Designing a minibinder against a ubiquinol-cytochrome c chaperone domain

The target is a ubiquinol-cytochrome c chaperone domain-containing protein from Pseudomonadota: MDEKYLYIYNNLINYTRNKDLYKSLNRDDNFADRLTLFLLHFSFFLKNYKNEENKIILQEIYDFNFRQLELSIREIGYGDQSINKKMKDYINLFHSMVSEIHFWDNLNKSEKLKKFSIFLSDFNNIEDLLDYFEDFNEKLSKKTLNSFLKSVSNP

The starting design is a 91-residue minibinder: SFADSGFGRVLYKHILKKIDDPDFDADDLKSYLENYAEGLDDYFGDDDSAFYADGLEEADRAVRIIEKIIDAIDNGEVDDLKEIAERLFNQ

The site is mostly helical. The binder's first helix lies against target S96, E100, K114 and I118, its second runs past target V98, H102 and F103, and the following loop reaches target L58, Q59 and Y62. Each variant adds one mutation to the working design, the best binder so far. All structures and binding effects here are computed, and only experiments could confirm them.

1. Q: Is predicted binding lower or higher after F51S? A: Lower. In the binder's loop, F51 rests against target L58, Q59 and Y62, and forms backbone hydrogen bonds with the last two. The variant cannot be placed reliably, probably because serine is too small and polar to cover that patch.

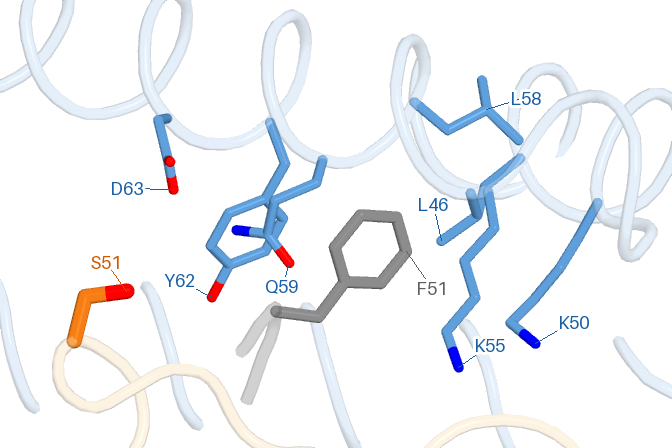
F51S laid onto the earlier pose near target L58, Q59 and Y62, with the old side chain gray, the new one orange and target residues blue. Throughout, dashed lines are the polar contacts of just the one model drawn; some don't hold up in repeat predictions, and the text doesn't count them.

2. Q: Does the D47E variant gain or lose affinity compared with the working design? A: It loses predicted affinity. Binder D47 is a loop residue with no consistent target contact, and glutamate keeps its charge while adding one methylene. Yet the bound arrangement becomes uncertain, which the contacts do not explain.

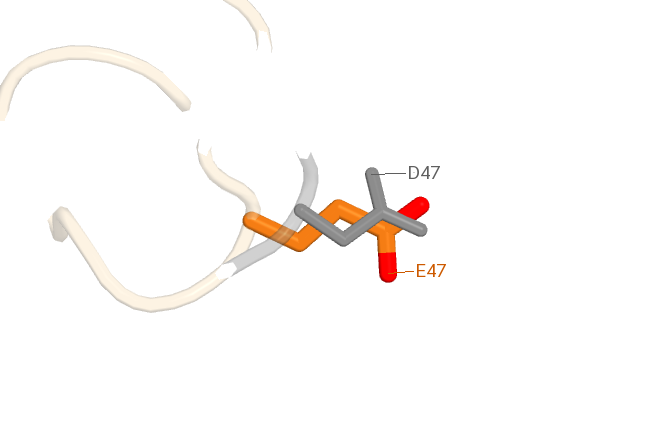
D47E, with no target residue near enough to draw.

3. Q: With K13Q, does the binder become less sticky toward the target? A: Yes, less sticky in the model. K13, on the binder's first helix, leans on target I118. Glutamine is shorter and uncharged, and either difference might be why no dependable complex emerges.

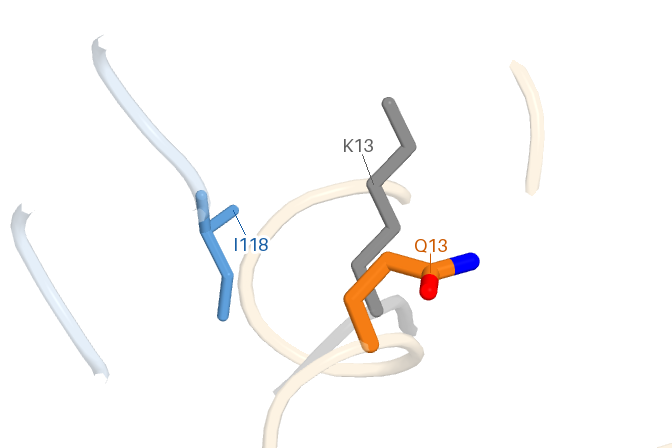
K13Q beside target I118.

4. Q: Is computed binding lower or higher after A50Q? A: Neither; it is essentially the same. Binder A50 only grazes target Q59 from the loop, and glutamine finds no lasting partner. Binder Y52 also loses contact with target H95, at no evident cost. The mutation is not kept.

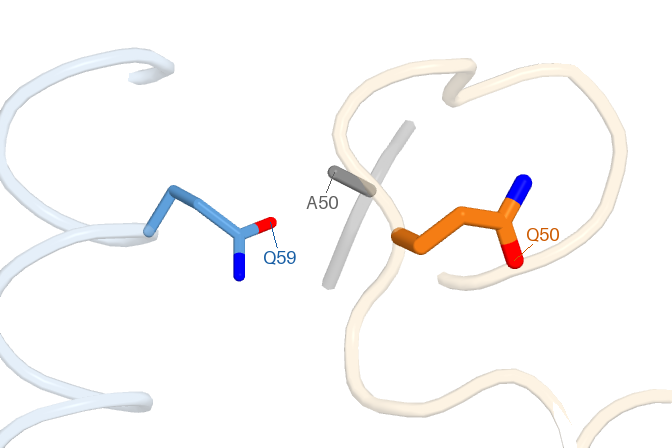
A50Q beside target Q59.

5. Q: Does K13I gain or lose affinity for the target? A: It is predicted to lose affinity. Isoleucine might seem a natural neighbour for target I118, but the variant has no clear docking position. Hydrophobicity alone apparently cannot replace what lysine supplies.

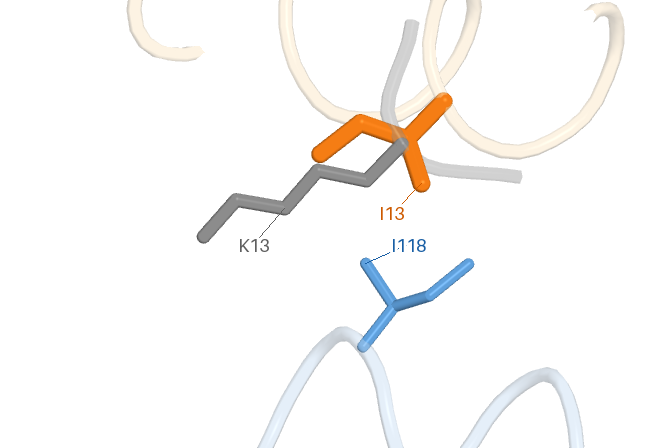
K13I beside target I118.

6. Q: Does H14Q make the binder less sticky? A: Yes, by prediction. On the binder's first helix, H14 hydrogen-bonds to target E100 and fits against E100, K115 and I118. Glutamine can also form hydrogen bonds, but leaves the binder's placement in doubt, suggesting that the ring's shape matters too.

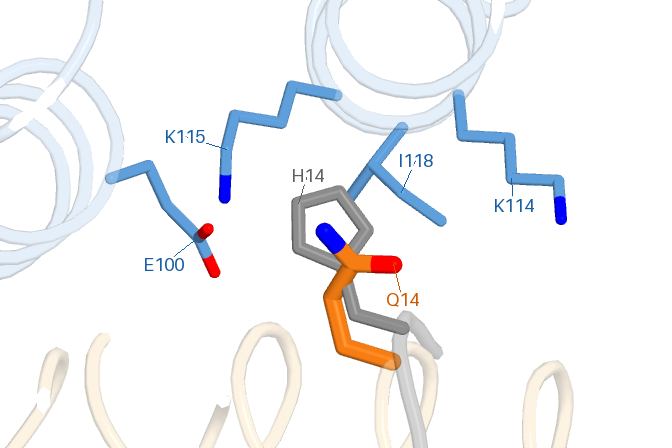
H14Q among target E100, K114, K115 and I118.

7. Q: After E38D, is binding expected to be lower or higher? A: Lower. E38, on the binder's second helix, lies against target F103. Aspartate preserves the charge but yields no trustworthy complex, perhaps because its shorter chain offers the ring less nonpolar surface.

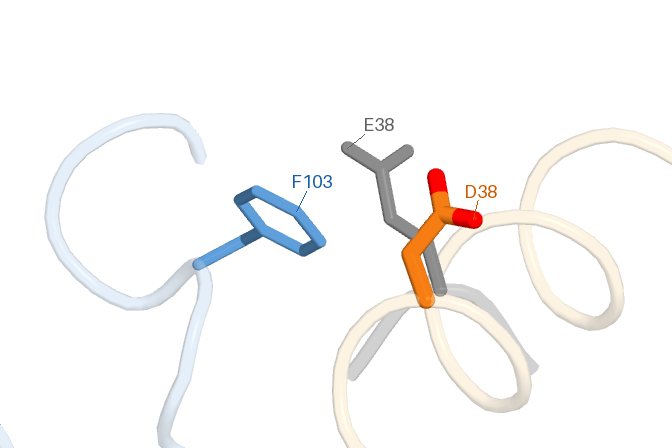
E38D beside target F103.

8. Q: Compared with the working design, does R9P gain or lose affinity? A: It loses modelled affinity. Binder R9 only brushes target L93, but it sits in the first helix. Proline lacks the backbone hydrogen that helical bonding needs, so a disturbed helix could explain why the variant has no settled placement.

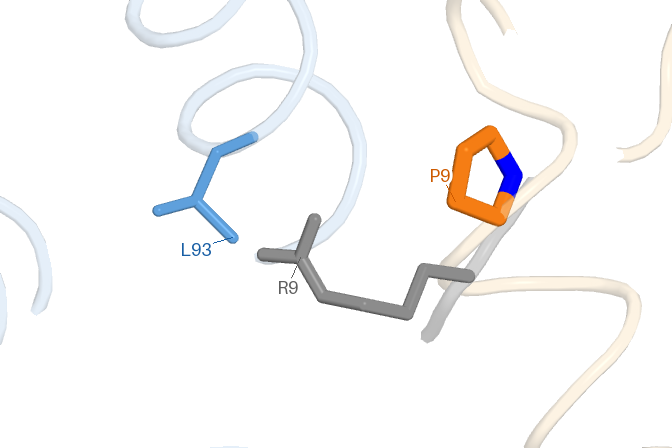
R9P beside target L93.

9. Q: Is the binder less sticky with K17Y? A: No, it is predicted to be about equally sticky. K17, on the binder's first helix, touches target K114 and hydrogen-bonds to S117. Tyrosine keeps only the K114 contact, and binder Y52 again leaves target H95. The S117 bond thus seems dispensable, but the working design stays unchanged.

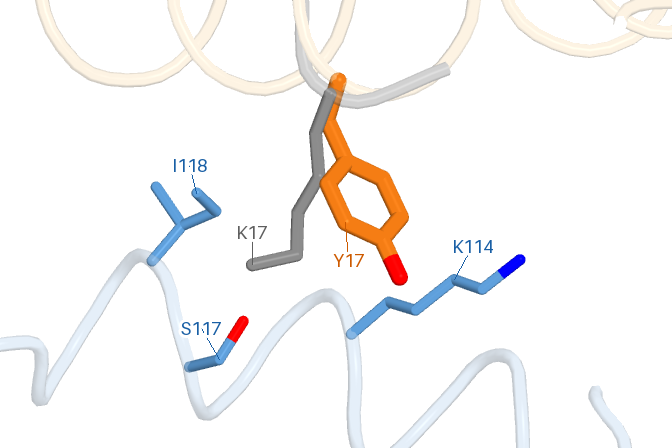
K17Y near target K114, S117 and I118.

10. Q: Does F51R leave predicted binding lower or higher? A: Lower. Arginine is large, but puts a flexible, charged chain where a ring meets target L58, Q59 and Y62, and no reliable fit results. Taken with serine, this suggests that the patch prefers nonpolar or aromatic bulk.

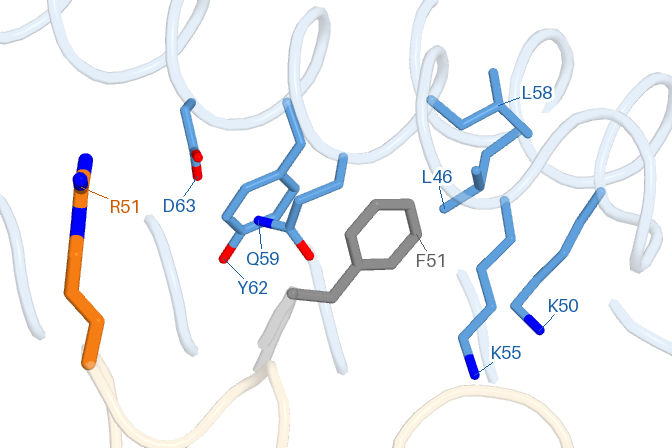
F51R laid onto the earlier pose near target L58, Q59 and Y62.

11. Q: Is affinity gained or lost with A50D? A: Lost, according to the computation. Alanine's light touch on target Q59 gives way to an uncertain complex. Since neutral glutamine is tolerated, the cost may come from adding negative charge to an already acidic binder loop.

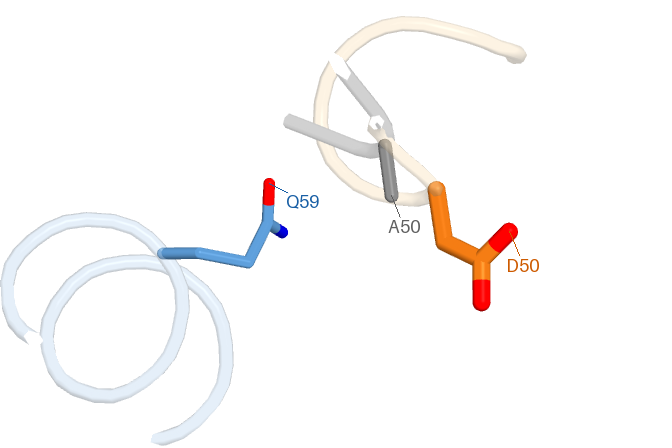
A50D beside target Q59.

12. Q: With K13F, does the binder become less sticky? A: Yes, its predicted grip weakens. An aromatic ring in place of the lysine beside target I118 gives no convincing bound structure. Glutamine, isoleucine and phenylalanine all remove a positive charge, which may matter, although K13 shows no salt bridge to the target.

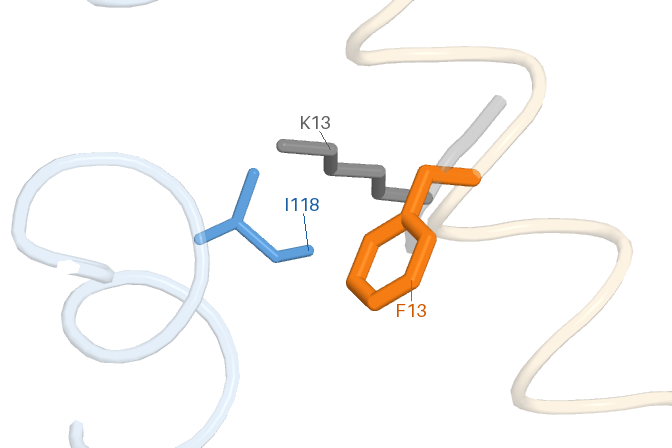
K13F beside target I118.

13. Q: Is modelled binding lower or higher after A50L? A: Higher. Where alanine hardly reaches target Q59, leucine nestles against L58 and Q59 and forms a backbone hydrogen bond with Q59. Elsewhere, binder K18 gains a salt bridge to target E111, while binder Y52 loses target H95. Leucine plausibly supplies nonpolar reach that glutamine and aspartate lack. This variant becomes the working design.

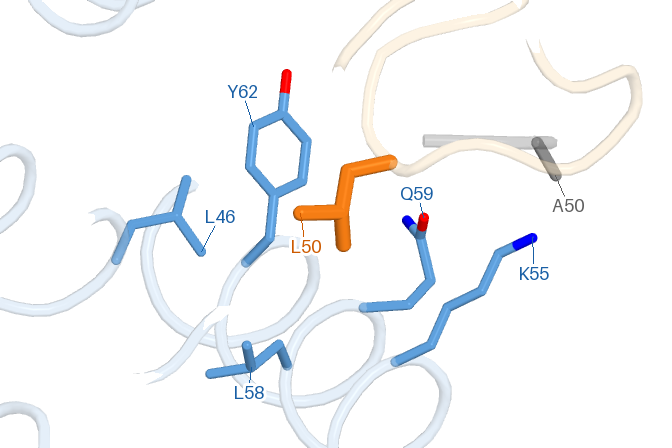
A50L near target L46, L58 and Q59, with the old binder laid onto the new pose.

14. Q: Does G55R gain or lose affinity against this new working design? A: It loses predicted affinity. G55, on the binder's third helix, just skims target N92 and H95. Arginine may be too bulky for that gap, though the variant's position is too uncertain to show a clash.

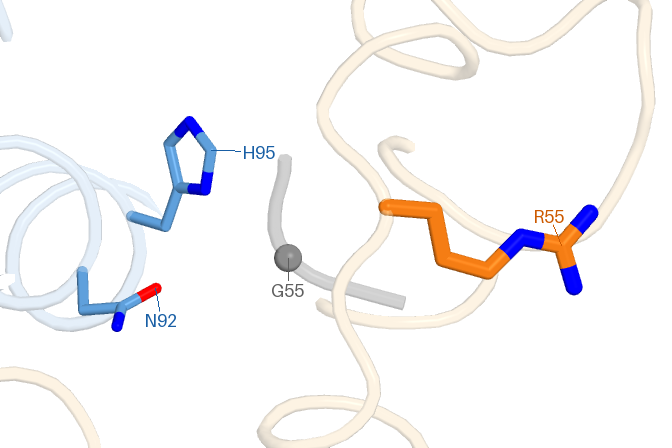
G55R near target N92 and H95.

15. Q: Does S5N make the binder less sticky? A: No, it becomes stickier in the model. Binder S5 lies in a loop without a regular target partner, and asparagine makes only glancing contact with target N92. Binder Y43 gains a hydrogen bond to target H102, and binder K18 is no longer near the like charge of target K114, so the benefit may be indirect. S5N joins A50L in the working design.

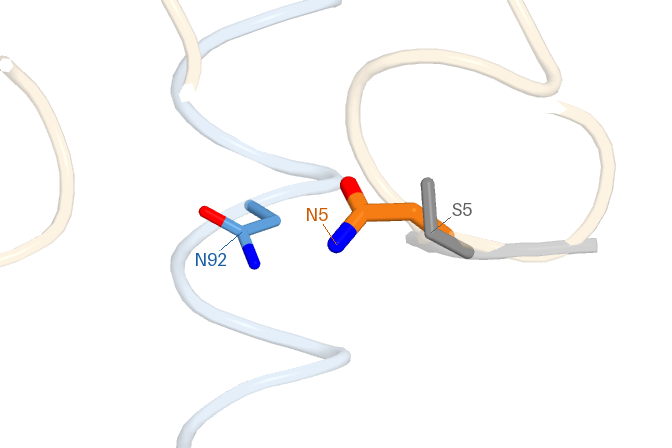
S5N beside target N92.

16. Q: Is predicted binding lower or higher after Y43W? A: Much higher. On the binder's second helix, Y43 contacts target K50, V98 and H102 and hydrogen-bonds to H102. Tryptophan keeps all of this and extends to target L46 and K47, so its larger ring probably fills the site better. New contacts also join binder F7 to target S96, binder D48 to target K55 and binder F51 to target F94, while a backbone hydrogen bond between binder D47 and target K55 disappears. The mutation is kept.

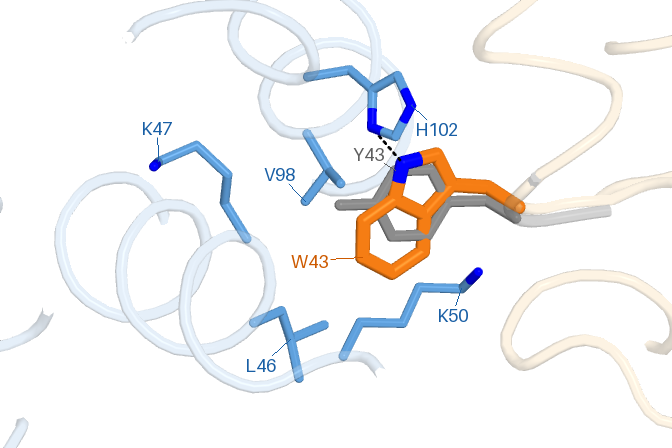
Y43W among target L46, K47, K50, V98 and H102.

The best design combines S5N, Y43W and A50L, and is predicted to bind far better than the start, with a confidently modelled interface: SFADNGFGRVLYKHILKKIDDPDFDADDLKSYLENYAEGLDDWFGDDDSLFYADGLEEADRAVRIIEKIIDAIDNGEVDDLKEIAERLFNQ

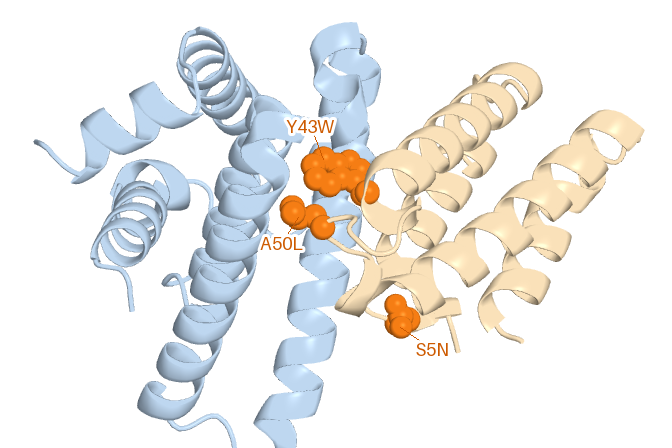
The final complex, with the target pale blue, the binder pale orange and the side chains changed by S5N, Y43W and A50L as orange spheres.

So what does this target want from a binder? The predictions favor large, mostly nonpolar side chains around target L46. Tryptophan at binder position 43 spans target L46, V98 and H102 while offering a hydrogen bond. Leucine at 50 covers target L46, L58 and Q59, and phenylalanine at 51 now sits against target L46, Y62, F94, H95 and V98.

Along the helices, the favored design places binder F7 and F44 on target H95, and binder V10 on target I118 and F119, though these positions are not varied. Binder H14 and Y32 hydrogen-bond to target E100. Salt bridges pair binder K18, D21, D48 and E58 with target E111, K114, K55 and K88, respectively. The predictions also prefer binder N5, K13, H14, E38 and D47 to the alternatives tried, while position 17 accepts lysine or tyrosine.

They disfavor proline at binder position 9, aspartate at 50, serine or arginine at 51, and arginine at 55. Even swapping one acid for the other at 38 or 47 lowers predicted binding, so side-chain length deserves as much attention as charge.